Notes on a minibinder for a MarR family regulator

The target was a bacterial MarR family EPS-associated transcriptional regulator.

Target sequence: MTEKQTKSGSKVNTEVTLQVMAHLQENPKDTQRQIAGKLGVSLGSINYCIKALISKGFLKVENFRKSSNKLGYTYLLTPSGIHEKTNLTVSFLKRKQREYVELEAEISALRAEVAKMEEQERREPE

Starting minibinder, 70 residues: SDEEAKKAKKKINKFLFKVEKVLESGGSFSNPEEVKRMLKEGEELLEEIGDSEEIEDLLEAIDVLQIFLQ

Co-folded model of the target and the binder:
Amino acid sequence: MTEKQTKSGSKVNTEVTLQVMAHLQENPKDTQRQIAGKLGVSLGSINYCIKALISKGFLKVENFRKSSNKLGYTYLLTPSGIHEKTNLTVSFLKRKQREYVELEAEISALRAEVAKMEEQERREPE
Amino acid sequence: SDEEAKKAKKKINKFLFKVEKVLESGGSFSNPEEVKRMLKEGEELLEEIGDSEEIEDLLEAIDVLQIFLQ
């Protein structure tokens, strides 16, 4: 066991972190429960992710007035948070580009196998 | 009753005001035990109010407050 375990004890991967940041950039007034529902992840994962982003200075939460006597919360990316989102987006794009290349290679190999099977059947008709 | 509902709403609004003050201070205004005490208060209020319109506001505040729990 390494010292890399977070204090909150939740697991949040890079893809979920990027999804949360992208979601909040467009929907800064969504509640944590709404974010969890829309992204299809647990409330605990959302809470852990938001807590980590705030502790790193990438996100802040502020009050806003919904109505005369109702209060809501806004989750806002900081300038450093916007920069970090860009870095994560670039990294995610590079990973997806590699996966695309690997998929194309796999498809090409399968096409060759099918062509070989079809040629073998033409030589041995029954 | 109406009177019990008004008392519960008042308790919830007082709790929401405390959370508002935590956010206004950047979440670092006091010792960590105050955040724990506030969270316990919010959870007790949640058990007390049952099914009411204030439940979503209370849940929202509890979820936000947990961000500052050590």

The site spanned a helical patch of the target, including Gln32, Arg33, Asn47, Ile50, Lys51 and Ile54, and a strand surface running from Val61 to Tyr75. The binder's first helix lay against the strands, and its third helix reached across both regions. All structures and effects on binding here were computed from a model's assessment of the interface, and none was measured.

Leu16Val seemed to hurt predicted binding badly. Leu16, in the binder's first helix, had only grazed target Leu71, so contacts hardly explained why the variant could not be placed reliably. Valine's weaker preference for helices may have contributed.

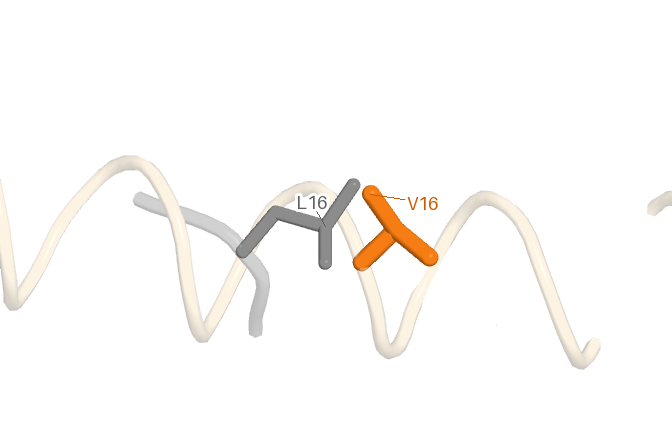
Leu16Val, with no target residue near enough to draw; close-ups show old side chains in gray, new ones in orange and target residues in blue. The close-ups each come from a single predicted structure, whose polar contacts are dashed; a bond that most other predictions lack is treated as absent in the text.

Where Ile67Phe was made, modelled affinity fell steeply. Ile67, in the third helix, had rested against target Ile50, Lys51 and Ile54. The variant had no dependable bound arrangement, suggesting that a rigid aromatic ring fitted this patch poorly.

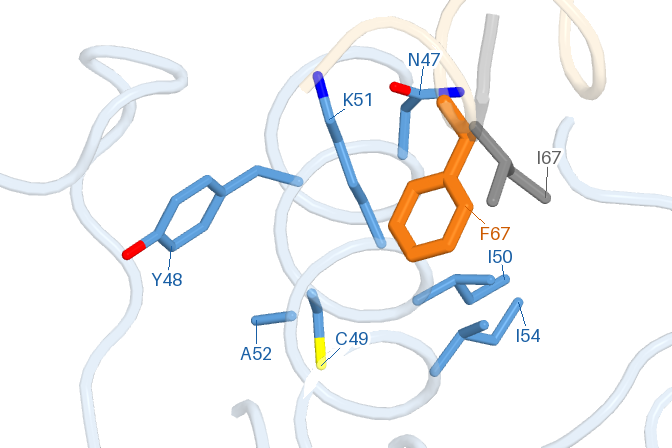
Ile67Phe laid onto the parent's pose, near target Asn47, Ile50, Lys51 and Ile54.

Phe68Leu made predicted binding little different. This third-helix position lost its contact with target Val61, as did binder Leu23, and binder Ile67 left target Ile54. Those contacts appeared dispensable here, but the parent sequence was kept.

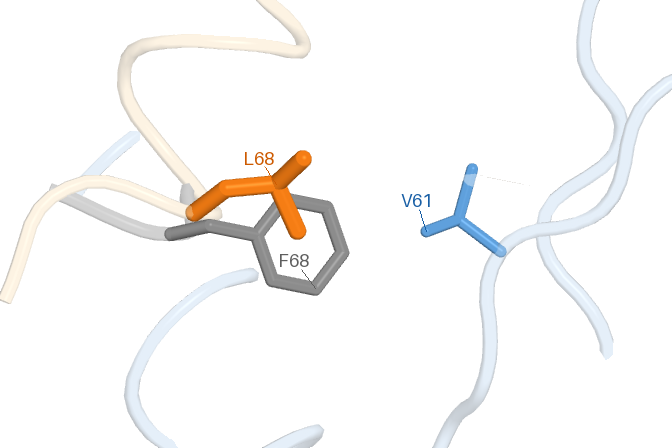
Phe68Leu beside target Val61.

The Glu24Phe+Asp63Pro+Ile67Arg variant's engagement with the target was predicted to fade sharply, and its placement became uncertain. Binder Asp63 had hydrogen bonded to the backbone of target Gln32 and Asn47 and formed a salt bridge with Arg33. Proline would remove that chemistry and strain the helix, while Arg67 would bring charge to a largely nonpolar patch. Binder Glu24 had only brushed target Asn63. The individual effects were unresolved.

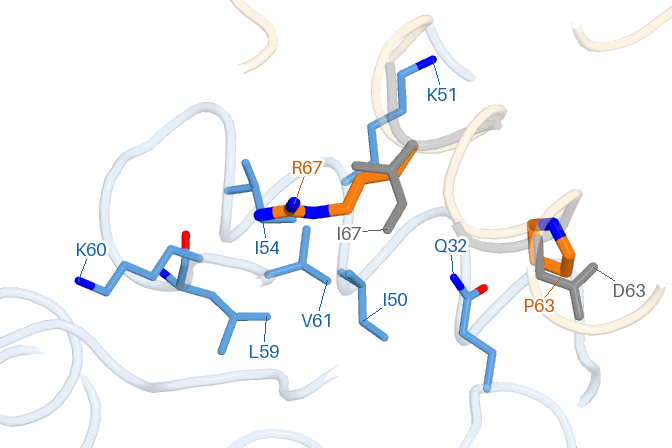
Ile67Arg and Asp63Pro laid onto the parent's pose, near target Gln32, Ile50, Lys51 and Ile54.

For Glu20Ile+Leu59Trp+Ala61Leu, computed binding was much lower. Ile20, in the first helix, still touched target Leu71 but lost glutamate's hydrogen bond to the Asn63 backbone. In the third helix, Trp59 stayed against target Arg33 and Leu61 settled onto target Tyr73. Despite small gains elsewhere, binder Val19 and Leu23 lost target Tyr73 and Val61 respectively, so the first helix may have loosened.

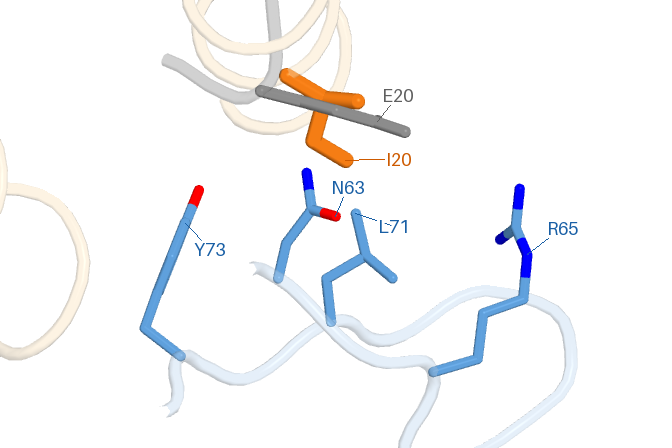
Glu20Ile with target Asn63, Arg65, Leu71 and Tyr73.

Leu59Asp+Asp63Glu+Ile67Tyr appeared very damaging to modelled binding, leaving no credible docking. The changes removed the leucine against target Arg33, lengthened the hydrogen-bonding acid at binder position 63 and again put a ring at 67. Any of them could have contributed.

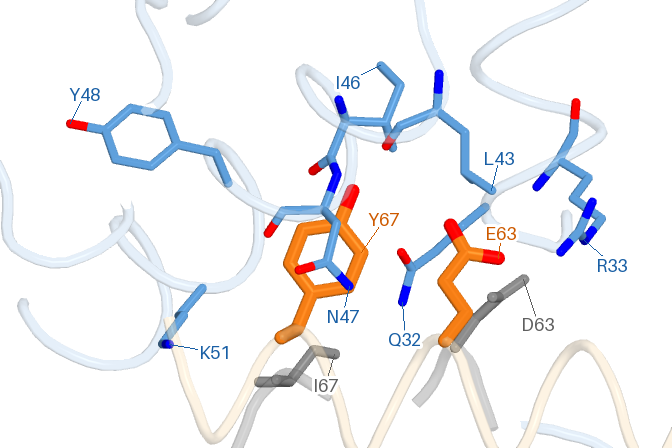
Ile67Tyr and Asp63Glu laid onto the parent's pose, near target Gln32, Arg33, Asn47 and Lys51.

With Val19Ile+Val64Ile+Phe68Leu, expected affinity dropped a long way. Both new isoleucines still met target Tyr73, and Ile64 also reached Tyr75, while binder positions 23 and 68 lost target Val61. Since Phe68Leu alone had been tolerated, extra bulk around Tyr73 was a plausible cause, though the contacts did not establish it.

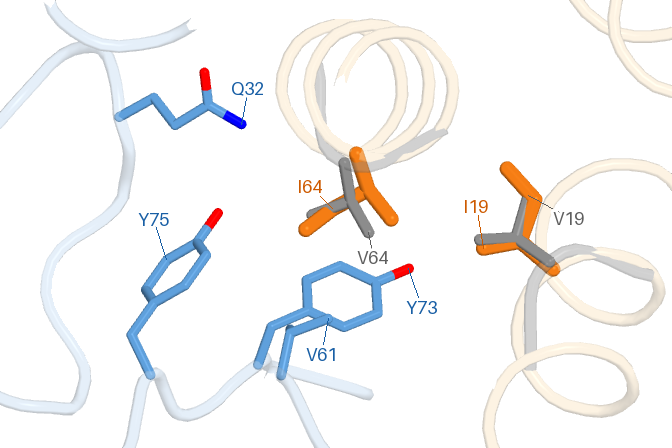
Val64Ile and Val19Ile with target Gln32, Val61, Tyr73 and Tyr75.

Asp63Glu alone made predicted binding far weaker, and no reliable complex emerged. The charge was unchanged and the side chain only one methylene longer. Bonds to the target backbone at Gln32 and Asn47 probably required aspartate's exact reach, since backbone groups have little freedom to adjust.

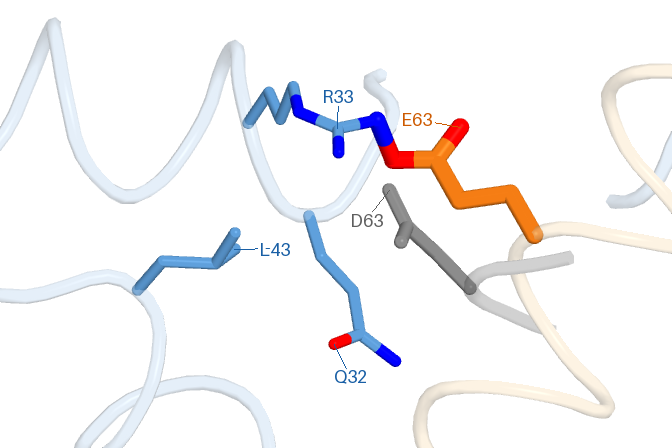
Asp63Glu with target Gln32, Arg33 and Leu43.

The Phe68Trp variant's computed engagement faded severely. Phenylalanine had lain against target Val61, whereas tryptophan left the binder without a settled position. Given the tolerance for leucine, this spot seemed to accept a smaller side chain more readily than a larger one.

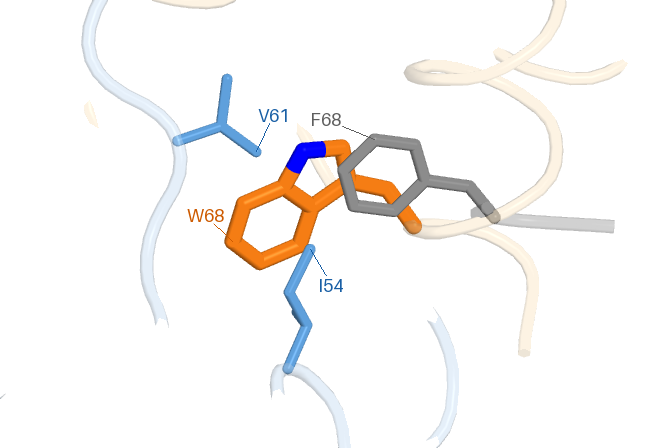
Phe68Trp with target Ile54 and Val61.

For Glu20Leu, predicted binding was lower. Leucine still touched target Asn63 but could not hydrogen bond to its backbone, and contact with target Leu71 disappeared. New bonds from binder Asn13 and Leu16 to target Asn69 and Tyr73, along with packing by binder Ala61, apparently did not compensate.

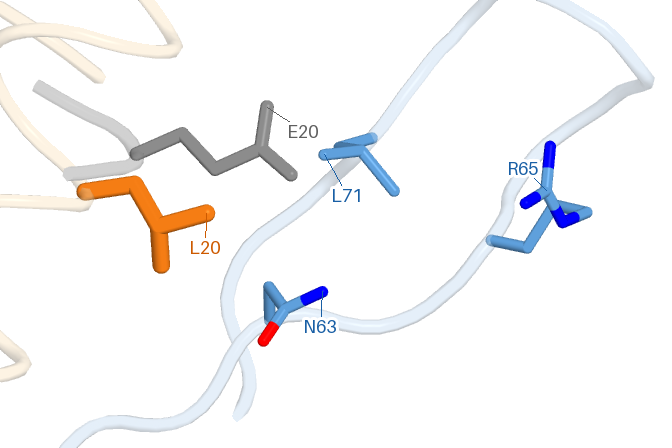
Glu20Leu with target Asn63, Arg65 and Leu71.

Glu20Val+Glu53Pro+Asp63Gln seemed to hurt computed binding greatly, with no trustworthy placement. Binder Glu53, in a loop, had scarcely met target Lys70. Likelier causes were losing the polar group facing target Asn63 and the charge paired with target Arg33, although neither was isolated here.

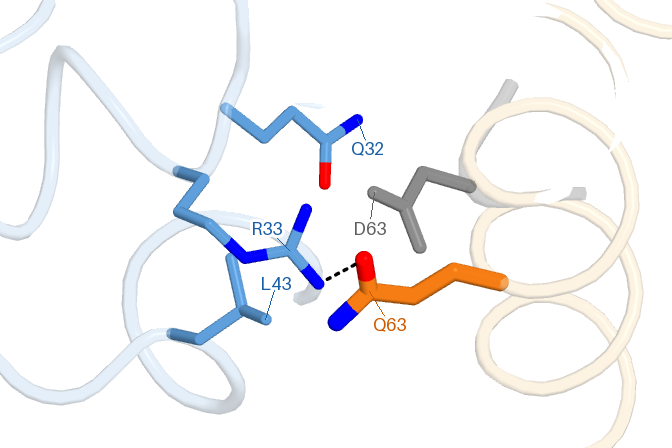
Asp63Gln with target Gln32, Arg33 and Leu43.

Where Ile67Leu was made, predicted affinity climbed. Leucine kept target Ile50 and Lys51 and exchanged Ile54 for Asn47. It has isoleucine's size but branches farther from the backbone, which may have suited both the patch and the binder's helix. This variant became the parent sequence.

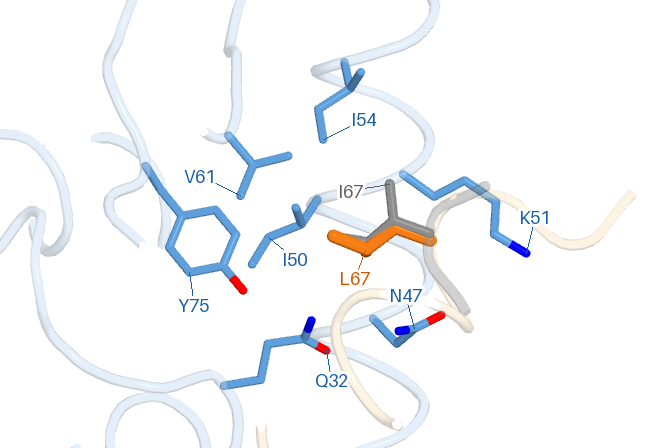
Ile67Leu among target residues including Asn47, Ile50, Lys51 and Ile54.

Glu20Ser+Leu23Val+Gln66Arg made modelled binding stronger. Ser20 preserved the hydrogen bond to the target Asn63 backbone while giving up glutamate's packing. Val23 retained target Val61, Asn63 and Tyr73 and added Glu62, although binder Val19 lost Tyr73. Arg66, like the glutamine before it, only skimmed target Asn47 and Lys51. Shorter side chains may have seated the first helix better, but no single change could be credited. All three joined the parent sequence.

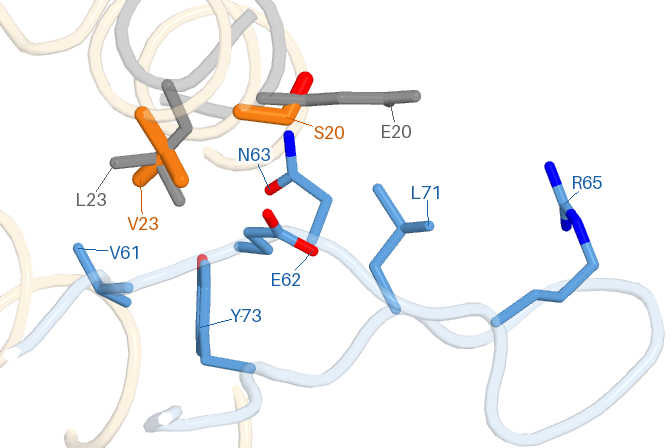
Leu23Val and Glu20Ser with target Val61, Glu62, Asn63, Arg65, Leu71 and Tyr73.

The Leu59Ser+Glu60Asp+Arg66Ser variant's engagement was expected to remain steady. Ser59 largely withdrew from target Arg33, and Asp60 kept target Thr31 and Tyr73 but lost the salt bridge to Lys66. Binder Ser66 gained hydrogen bonds to target Asn47 and Lys51, perhaps offsetting those losses. The changes were not carried forward.

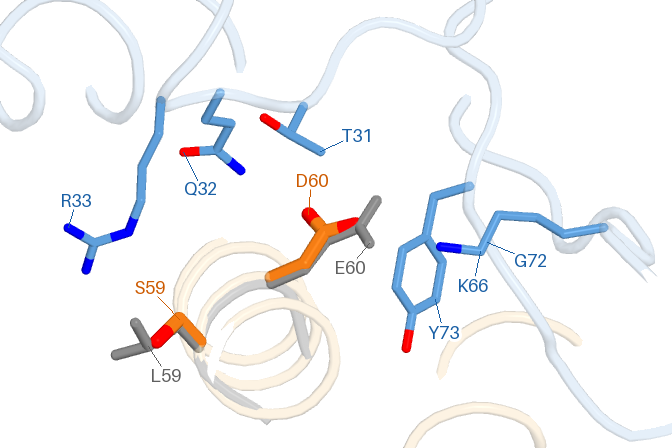
Glu60Asp and Leu59Ser near target Thr31, Arg33, Lys66 and Tyr73.

For Leu59Glu, computed binding was about level. Glutamate stayed against target Arg33 and added a salt bridge, whose benefit may have been cancelled by the cost of taking charged groups out of water. The parent sequence kept leucine.

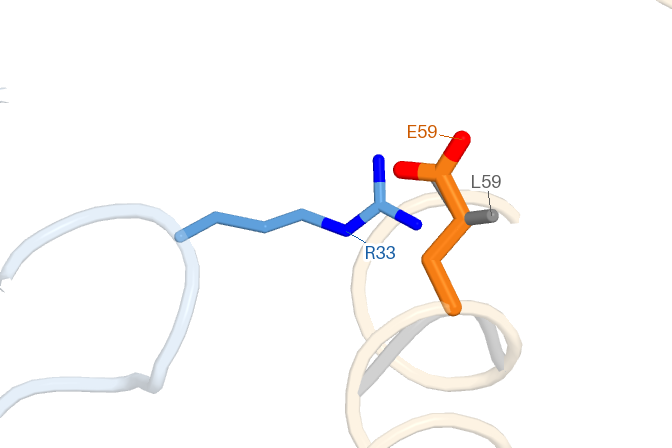
Leu59Glu beside target Arg33.

Leu59Ile+Glu60Lys+Leu67Trp appeared to harm predicted binding heavily, and the complex became uncertain. Binder Lys60 put a positive charge where glutamate had paired with target Lys66, and Trp67 brought a large ring to the patch at target Ile50. Either seemed more disruptive than isoleucine beside target Arg33, though the effects were not separated.

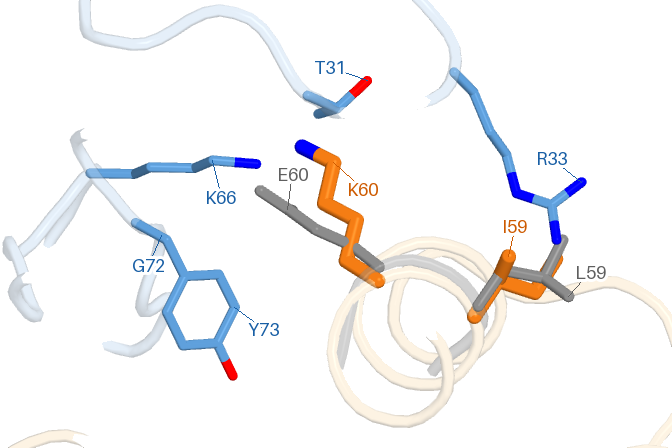
Glu60Lys and Leu59Ile laid onto the parent's pose, near target Thr31, Arg33, Lys66 and Tyr73.

With Leu69Val, modelled affinity was preserved. This residue in the binder's terminal loop kept its hydrogen bond to target Lys51. Both leucine and valine can make that bond only through their backbone, which probably explained the indifference. The change was not kept.

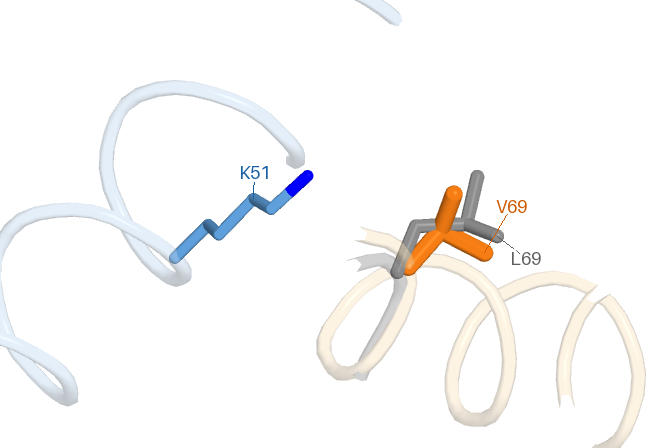
Leu69Val beside target Lys51.

Asp57Ile made essentially no difference to predicted binding. This third-helix position traded a salt bridge with target Lys70 for nonpolar contact with Leu71, while binder Ala61 and Asp63 gained packing against target Tyr73 and Gln32. The exchange seemed roughly even, and the parent sequence stood.

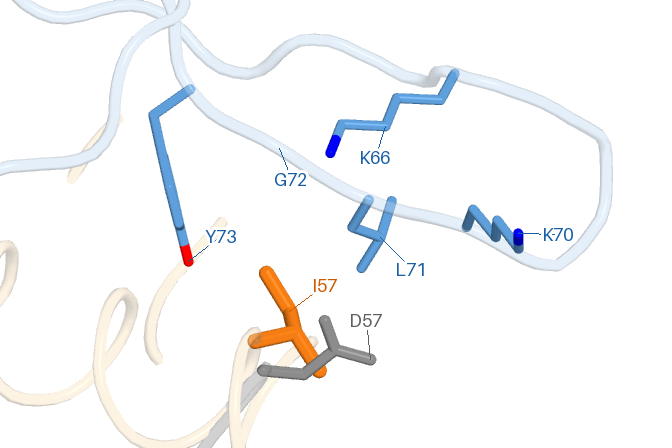
Asp57Ile with target Lys66, Lys70, Leu71, Gly72 and Tyr73.

The Arg37Ala variant's computed engagement remained steady. Neither side chain at this position in the binder's second helix made lasting contact with the target, consistent with a location outside the interface. The change was not adopted.

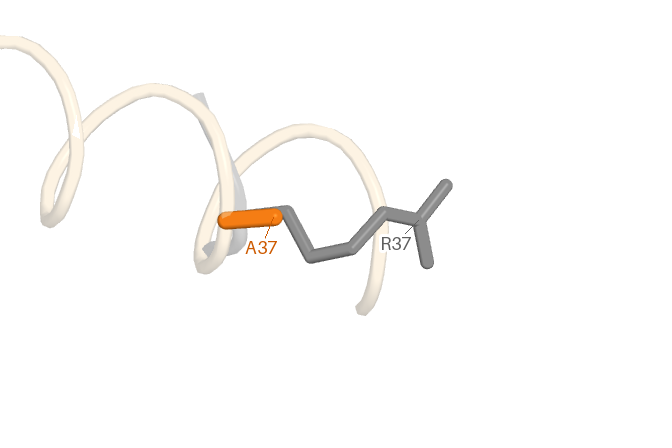
Arg37Ala, with no target residue near enough to draw.

The best design overall carried Glu20Ser+Leu23Val+Gln66Arg+Ile67Leu. Its predicted binding was far better than that of the start, and its interface was modelled with confidence.

Final sequence: SDEEAKKAKKKINKFLFKVSKVVESGGSFSNPEEVKRMLKEGEELLEEIGDSEEIEDLLEAIDVLRLFLQ

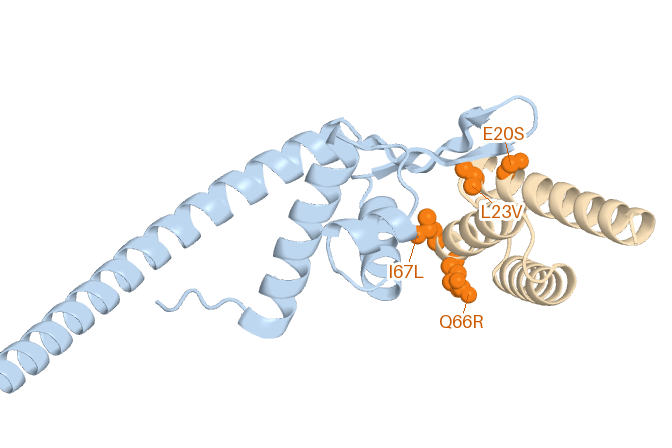
The final complex, with the target pale blue, the binder pale orange and side chains that differ from the start as orange spheres.

Against the target's helical patch, the predictions favored aspartate at binder position 63, bonding to Gln32, Arg33 and Asn47, and leucine at 67, against Asn47, Ile50 and Lys51. Along the strands, they favored a hydrogen-bonding side chain at binder position 20 for the target Asn63 backbone. The best design paired serine there with compact valines at 23 and 64 around target Tyr73, and kept an acid at 60 near target Lys66. Phenylalanine or leucine served at binder position 68, and positions 37, 57, 59 and 69 tolerated the single changes tried.

The predictions disfavored lengthening binder Asp63, an aromatic ring at 67, tryptophan at 68, a nonpolar residue at 20 and valine at 16. Extra bulk at 19 and 64 and a positive charge at 60 also looked risky, though these were seen only in combinations. Overall, side-chain length and shape appeared to matter more to predicted binding than adding contacts.